Mutating a nanobody against a Marinobacter DUF4376 protein

The target is a DUF4376 domain-containing protein from Marinobacter.

Target sequence: MKRSLQLNPDNRPATWAQIRERRDAHETAPIATAFGTFDCDPRSDARMAGSIELFDSLPTLQEGKLIWKRADNSFIQLTKAELEQVYAEVKTNRAARGAILHVKAEQFRQMSPAPTPAQLADLSFWLEE

Starting nanobody, numbered sequentially along the chain: QVQLQESGGGLVQAGGSLRLSCAVSGSKSSSYVYGWYRQAPGKQREFVASITYTGDTIYRDSVKGRFTISRDNAKNTVYLQMNSLKPEDTAVYYCNAFRFVKTKNGEVVYYWGQGTQVTVSS

The two are predicted to dock like this:
């Protein structure tokens, strides 16, 4: 059997809808910071912002630190200042990644052939130049 | 690799203005994000502002409306215009750059300048 004529669906060029869908999925993927990688979906963002706003009133503080679960399911203890820094980095790095993803989506739309769905599933593919 | 050199710091009275400059050299990638951080004595380094390669900007809430980050691609320079300065803005200001590396999670690499002192007297 020299070569199969059967095409793998994941090897066909992606449609614009598939490109957009993967762009949007990557936009809220966990984001790296100096303190590790954190969830950055809207619910996680709201929880972090709320924890900062009410930090000094939180009943679960232990010696001025809040325990936070990172995206890899590890735990980190953060002071208020450290949590503020994490949140600033999450917002900044997510916005920067989002800008890259939107520019890349338009570039992929113009390609002939467009990238495959398997390539688009790999976040690093979107972040390379 | 990118190299960053800050300038423009100094002593200024409250209500005054300064413009910080960050000369960028060695850059090979359009995906670098540039920004400014600051560190006051005895405090953690804190985010001030950032600008992406597409020109999107993000500011720390306490400086929004007073500080403006910009870049001049022809001069490979990033600026921080600081208006209505307060004594609380006194710090060493660091230019930084970061890029995402080719990893599963899009890890970041940070590069830092040496810093420039800003002192705001009351």
């Amino acid at each position: 059997m020299k070569r199969s004529l059967q095409l793998n669906p994941d090897n066909r060029p992606a449609t614009w809808a598939q490109i957009r869908e993967r762009r949007d999925a990557h936009e809220t993927a966990p984001i790296a910071t100096a303190f590790g990688t954190f969830d950055c979906d809207p619910r996680s963002d709201a929880r972090m912002a709320g924890s900062i706003e009410l930090f000094d009133s939180l009943p679960t503080l232990q010696e001025g630190k809040l325990i936070w679960k990172r995206a890899d399911n590890s735990f980190i203890q953060l002071t208020k200042a450290e949590l503020e820094q994490v949140y600033a980095e999450v917002k900044t790095n997510r916005a920067a990644r989002g800008a890259i993803l939107h520019v890349k989506a338009e570039q992929f739309r113009q390609m002939s052939p467009a990238p495959t769905p398997a390539q688009l599933a790999d976040l690093s593919f979107w972040l390379e130049e | 690799q990118v190299q960053l050199q800050e300038s423009g710091g100094g002593l200024v009275q409250a209500g005054g203005s300064l413009r910080l400059s960050c000369a960028v050299s060695g850059s090979k990638s359009s995906s670098y994000v540039y920004g400014w951080y600051r560190q006051a004595p005895g405090k953690q380094r804190e985010f001030v502002a950032s600008i992406t390669y597409t020109g999107d900007t993000i500011y720390r809430d306490s400086v929004k409306g007073r500080f403006t980050i910009s870049r001049d691609n022809a001069k490979n320079t990033v600026y921080l215009q600081m208006n209505s300065l307060k004594p609380e803005d006194t710090a060493v200001y660091y230019c930084n750059a970061f890029r995402f590396v080719k990893t599963k999670n899009g890890e970041v690499v940070y590069y830092w300048g040496q810093g420039t002192q800003v002192t705001v007297s009351s």

Every structure and binding outcome here is computed, not measured.

Problem: Would the nanobody mutations S29L, S30T, I58L and F100R tighten or loosen its grip?

Solution: Loosen it greatly, the prediction says. Before, binder F100 lies against target I31, N93, A96, R97, I100 and L127, and binder S29 hydrogen-bonds to target E129. Afterward, no reliable pose emerges. Arginine plausibly suits a greasy patch beside another arginine poorly, but any of the four mutations could contribute.

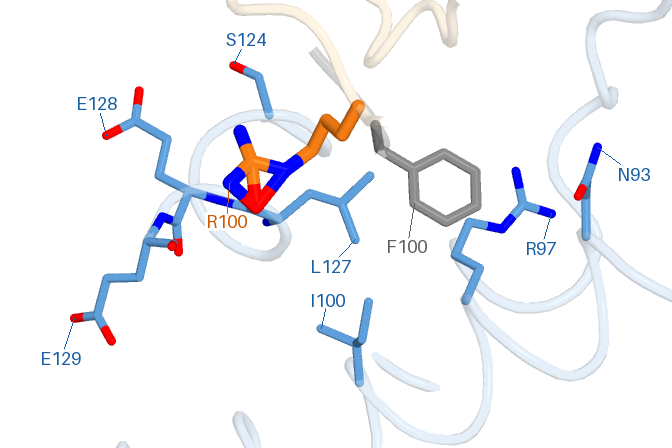
F100R near target R97, I100 and L127, with the old side chain gray, the new one orange and target residues blue. The close-ups each come from a single predicted structure, whose polar contacts are dashed; a bond that most other predictions lack is treated as absent in the text.

Problem: Would dropping the design with K102P and N105W mean missing a better binder?

Solution: Yes, keep it; predicted binding improves. Binder K102 rested against target E128, whereas proline meets target S124 and L127 and may stiffen the CDR3 loop. Tryptophan, like the asparagine before it, only grazes target L123 here. Neither mutation is tested alone, and both enter the best design so far.

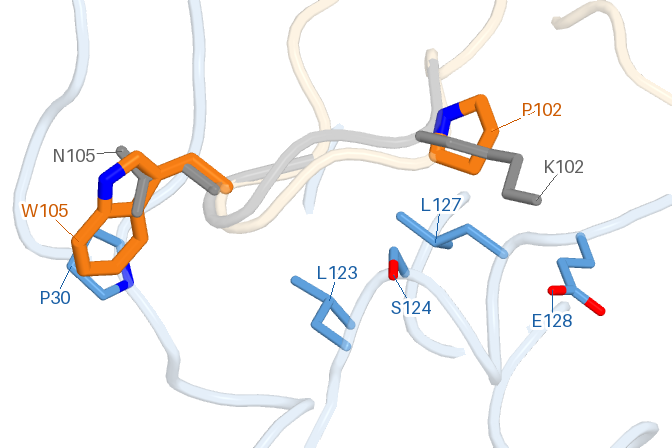
K102P and N105W with target L123, S124, L127 and E128.

Problem: Can we order Y53I with F100E without worrying about losing binding?

Solution: No, predicted binding drops sharply, and the nanobody cannot be placed with confidence. Both original rings contacted target I100. Glutamate might seem a partner for target R97, but burying a charge among the surrounding nonpolar side chains is probably costly.

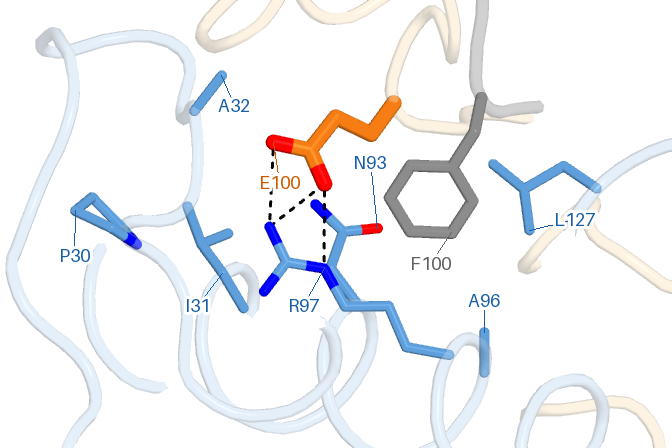
F100E among target I31, A96, R97 and L127.

Problem: Would S31I, R99K, W105L and G106T hurt how this binder sticks?

Solution: Yes, they are predicted to hurt badly, leaving no dependable pose. Binder S31 hydrogen-bonded to target E129, which an isoleucine side chain cannot do. The other three positions only brushed the target, although replacing glycine could also restrict the loop's shape.

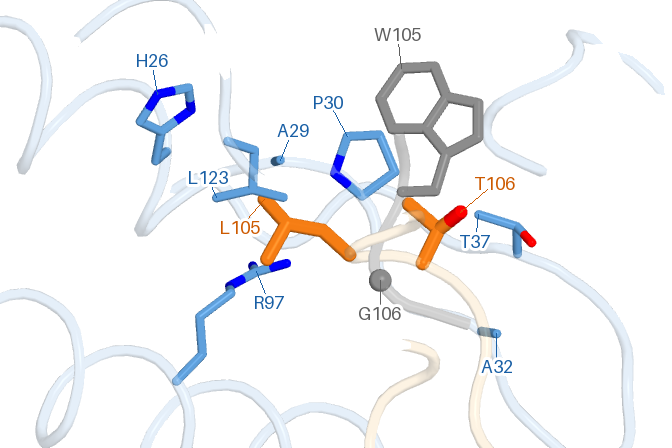
W105L and G106T near target H26, A32, R97 and L123.

Problem: Do S50K, Y53I, F98Y and P102D strengthen or weaken the hold?

Solution: They weaken the modelled hold severely. Binder F98 sat against target T92 and N93, and binder P102 against target S124 and L127. New charges and a hydroxyl may be hard to accommodate, but without a credible new pose the cause stays open.

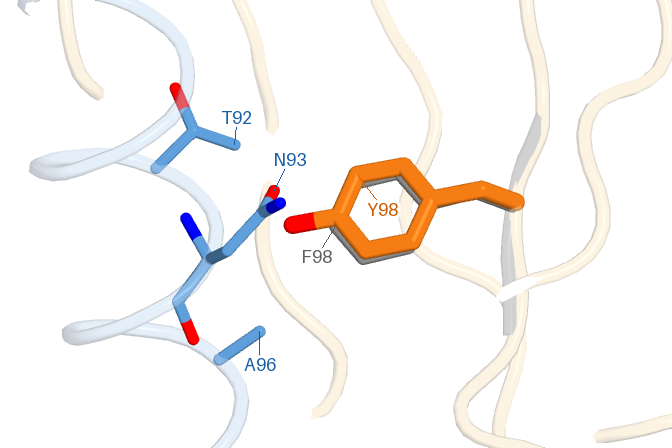
F98Y, laid onto the earlier design's pose, beside target T92, N93 and A96.

Problem: If we skip the design with S31H, Y53E, W105P and Y110F, do we overlook an improvement?

Solution: No, skip it; computed binding declines, and the docking becomes uncertain. Binder Y110 leaned on target A34 and hydrogen-bonded to target E89 and N93. Phenylalanine lacks the hydroxyl for those bonds, one possible cause among several.

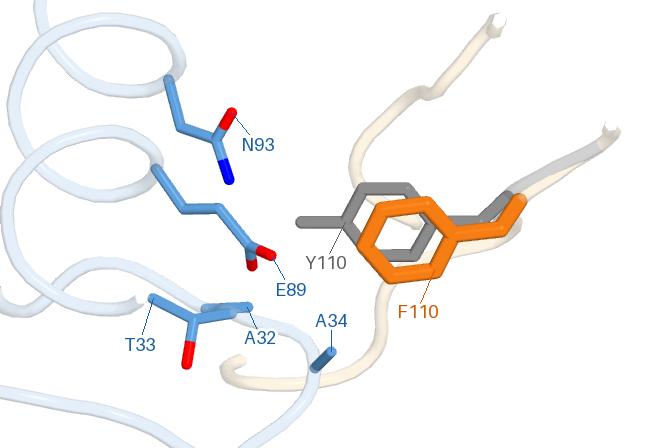
Y110F, overlaid on the earlier design's pose, with target A34, E89 and N93.

Problem: Is it safe to order V108L with Y110F?

Solution: No, expect much weaker binding, with no convincing complex. Binder V108 nestled against target A32, where the larger leucine may fit poorly. The hydroxyl of binder Y110 is also missing again. Even conservative substitutions can remove useful chemistry.

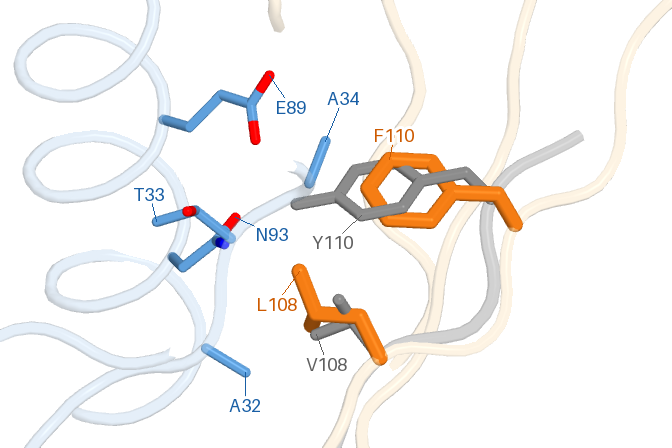
V108L and Y110F beside target A32, E89 and N93.

Problem: Would T52V and T54S harm binding?

Solution: No, they are predicted to help. Valine keeps threonine's contact with target A96 while trading a hydroxyl for a methyl, plausibly a better match for alanine. Binder T54 skimmed target A99 and V103; serine skims only the former. Elsewhere, binder F47 gains a backbone hydrogen bond to target Q85. Both mutations join the best design so far.

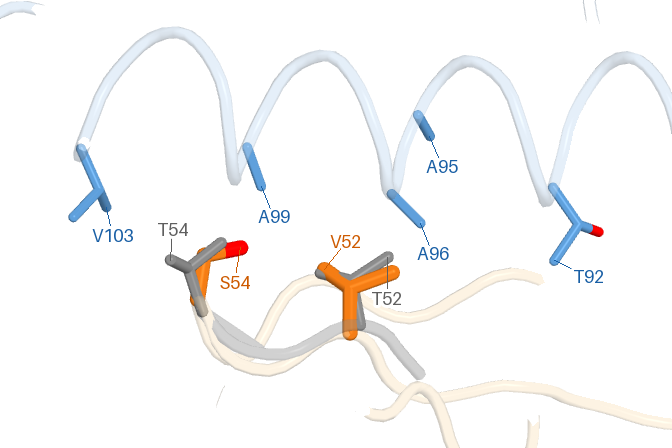
T52V and T54S with target A96, A99 and V103.

Problem: Would S30N with Y110F make the grip tighter or looser?

Solution: Far looser in the prediction, with no trustworthy pose. Binder S30 had no consistent target contact, so suspicion falls on losing the bonds from binder Y110 to target E89 and N93. Y110F has now fared poorly with different companions, which is suggestive without isolating it.

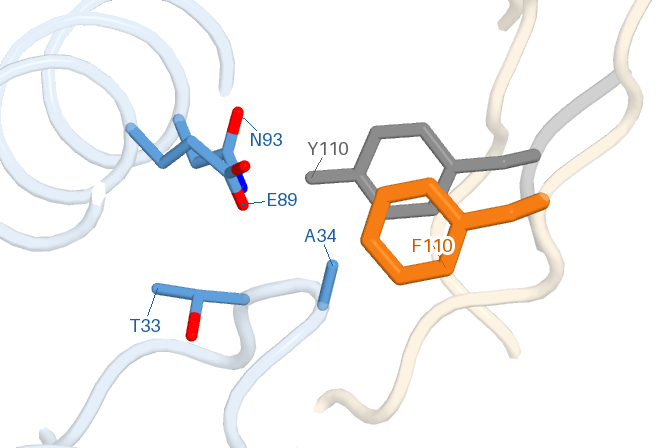
Y110F facing target T33, A34, E89 and N93.

Problem: Would leaving S54A with V108A off the panel cost us a better binder?

Solution: No, leave it off; predicted binding falls steeply. Binder V108 pressed against target A32 and T33, while alanine scarcely reaches A32. The bond from binder Y110 to target E89 also disappears. Binder position 54 merely shifts a faint contact from target A99 to V103, so lost CDR3 packing seems the likelier cause.

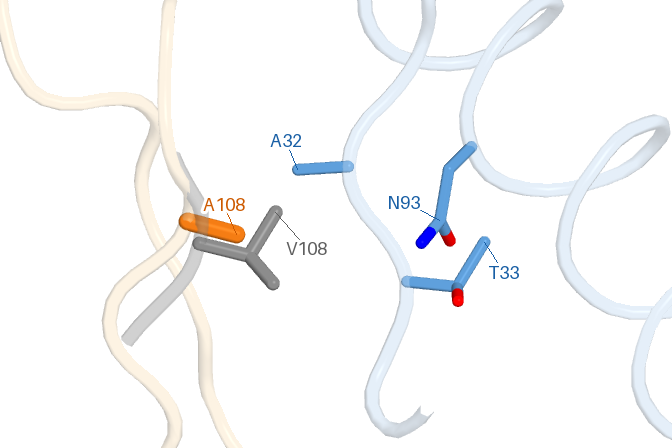
V108A near target A32, T33 and N93.

Problem: Can we make Y53F and F100Y and count on keeping binding?

Solution: No, binding is expected to drop. Binder F53 retains the contacts with target A99 and I100. Binder Y100 gains a hydrogen bond to the backbone of target N93 but loses target I31, and binder V108 comes away from target A32 and T33. The added hydroxyl may displace the loop, costing more than its bond returns.

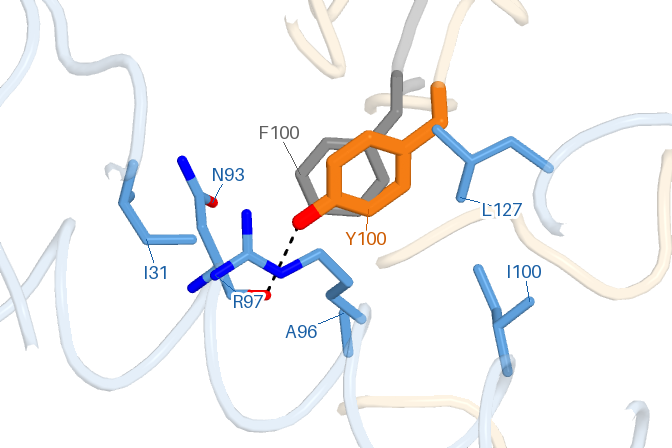
F100Y among target I31, N93, A96, R97, I100 and L127.

Problem: Do P102H and E107M impair the nanobody's hold?

Solution: Yes, the predicted loss is large, and no clear binding pose remains. Binder P102 lay against target L127 and E128, whereas binder E107 hardly met target A32. Losing proline's compact, rigid ring is a reasonable suspect.

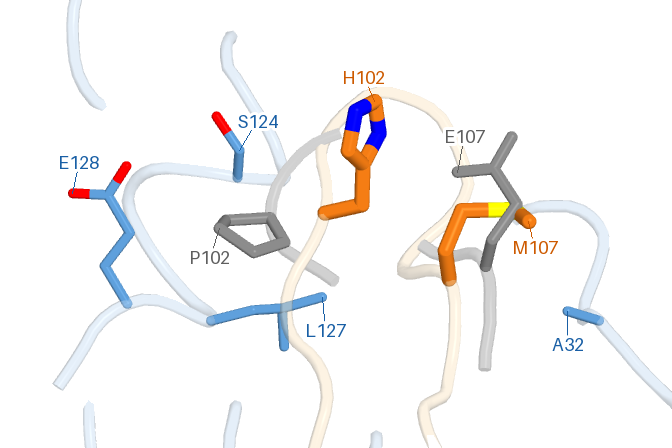
P102H and E107M with target A32, L127 and E128.

Problem: Will V52I, F98Q, P102L and G106M firm up or slacken the grip?

Solution: Slacken it drastically, by prediction. Binder V52, F98 and P102 all sat against the target, while binder G106 lay close to target A32, L123 and L127. Methionine may crowd that space, but the new pose is too uncertain to tell.

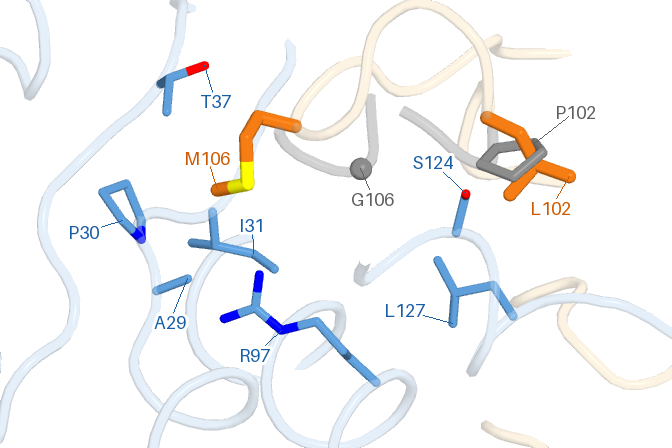
G106M and P102L near target P30, R97, S124 and L127.

Problem: Suppose we drop the design with Y53S, D56E, V101S and G106S. Do we miss a better binder?

Solution: Yes, keep it; it is predicted to bind better. Binder S53 gives up tyrosine's packing against target A99 and I100, but the longer binder E56 reaches target A95, where aspartate had no stable contact. Binder S101 and S106 touch the target only lightly.

Elsewhere, binder Y37 gains a hydrogen bond to target E89, and binder F47 and S50 settle against target Q85 and T92, respectively. Losses include the bond from binder Q44 to target E82. The nanobody may be seating itself differently, and no single mutation earns the credit. All four enter the best design so far.

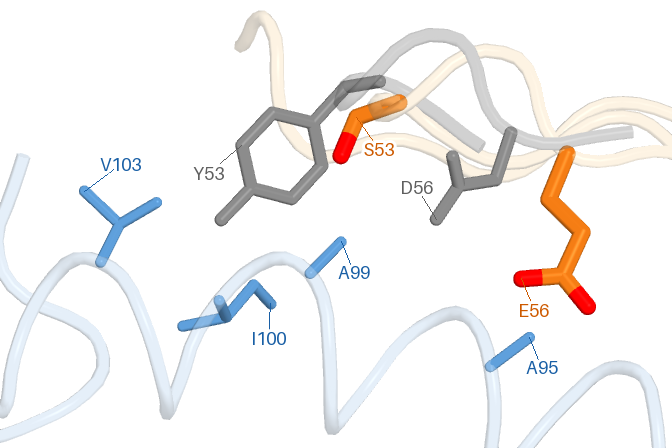
Y53S and D56E with target A95, A99 and I100.

Problem: Can S30K and S50F be ordered without risk to binding?

Solution: No, computed binding is much poorer. Lysine makes fuller contact with target E129, and phenylalanine covers target T92 and A96. However, the hydrogen bond from binder S50 to target T92 goes, as do binder Y37's bond to target E89 and binder F47's contacts with target Q85 and A88. The bulky ring may lever the framework out of place.

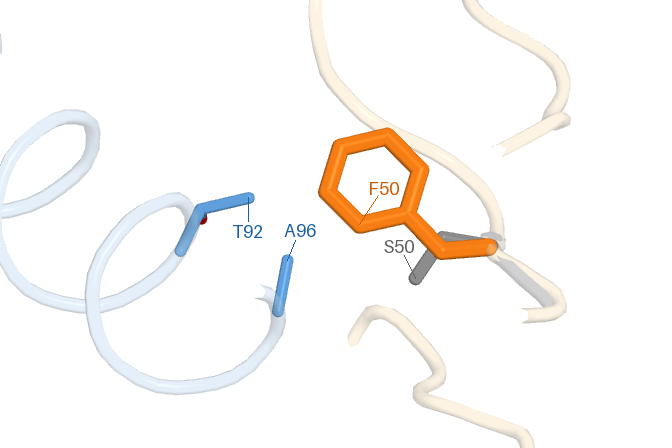
S50F beside target T92 and A96, with the old binder laid onto the new pose.

Problem: Would S54F and W105L hurt the way the binder sticks?

Solution: Yes, a large loss is predicted. In the best design so far, binder W105 now lies against target H26, A29, R97, L101, L123 and L127, and hydrogen-bonds to that histidine. Leucine keeps a backbone bond to target R97 but loses the histidine bonds and target A29 and L101. That plausibly explains the decline, though binder F54, now pressing on target A99 and V103, may share the blame.

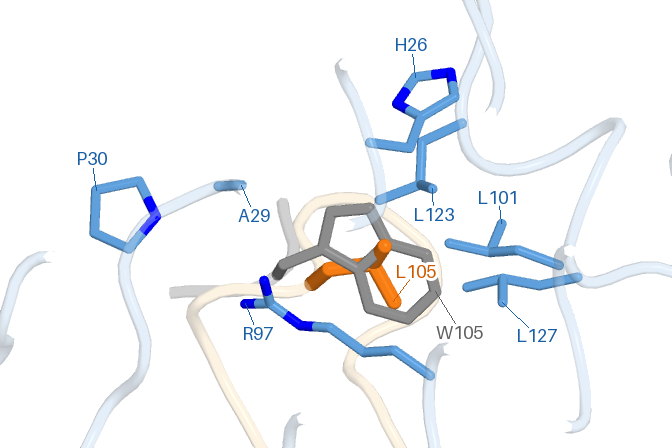
W105L among target H26, A29, R97, L101, L123 and L127.

The best design overall carries T52V, Y53S, T54S, D56E, V101S, K102P, N105W and G106S, and is predicted to bind far better than the start, with a confidently modelled interface.

Final sequence: QVQLQESGGGLVQAGGSLRLSCAVSGSKSSSYVYGWYRQAPGKQREFVASIVSSGETIYRDSVKGRFTISRDNAKNTVYLQMNSLKPEDTAVYYCNAFRFSPTKWSEVVYYWGQGTQVTVSS

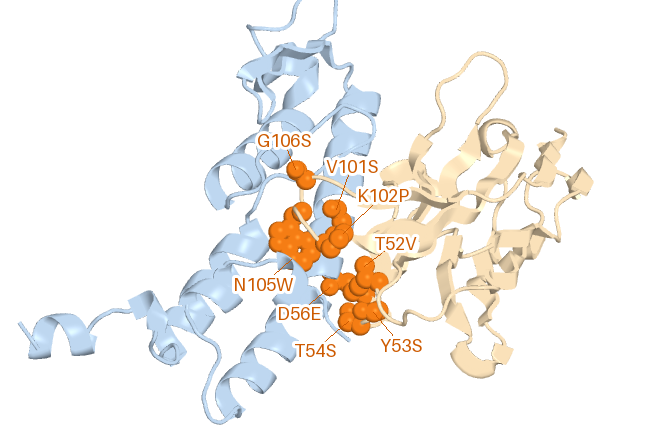
The whole final complex, with the target pale blue, the binder pale orange and side chains that differ from the start as orange spheres.

For this target, the predictions favor two aromatic anchors in CDR3: binder F100 against target N93, A96, R97, I100 and L127, and binder W105 in the site lined by target H26, L101 and L123. Between them they favor proline at binder 102, whose backbone bonds to that of target S124.

Along the target helix from Q85 to A96, they favor nonpolar packing from binder F47, V52, I58 and F98, hydrogen bonds from binder Y37 and the small S50, and the reach of binder E56. Binder S29 adds a bond to target E129. Binder V108 and Y110 are not among the final design's main contacts, but every design replacing either fared worse, so both seem worth retaining.

The predictions argue against charge or an added hydroxyl at binder 100, bulk at 50, and replacing P102 or W105. These mutations all came with others, so each preference remains an inference.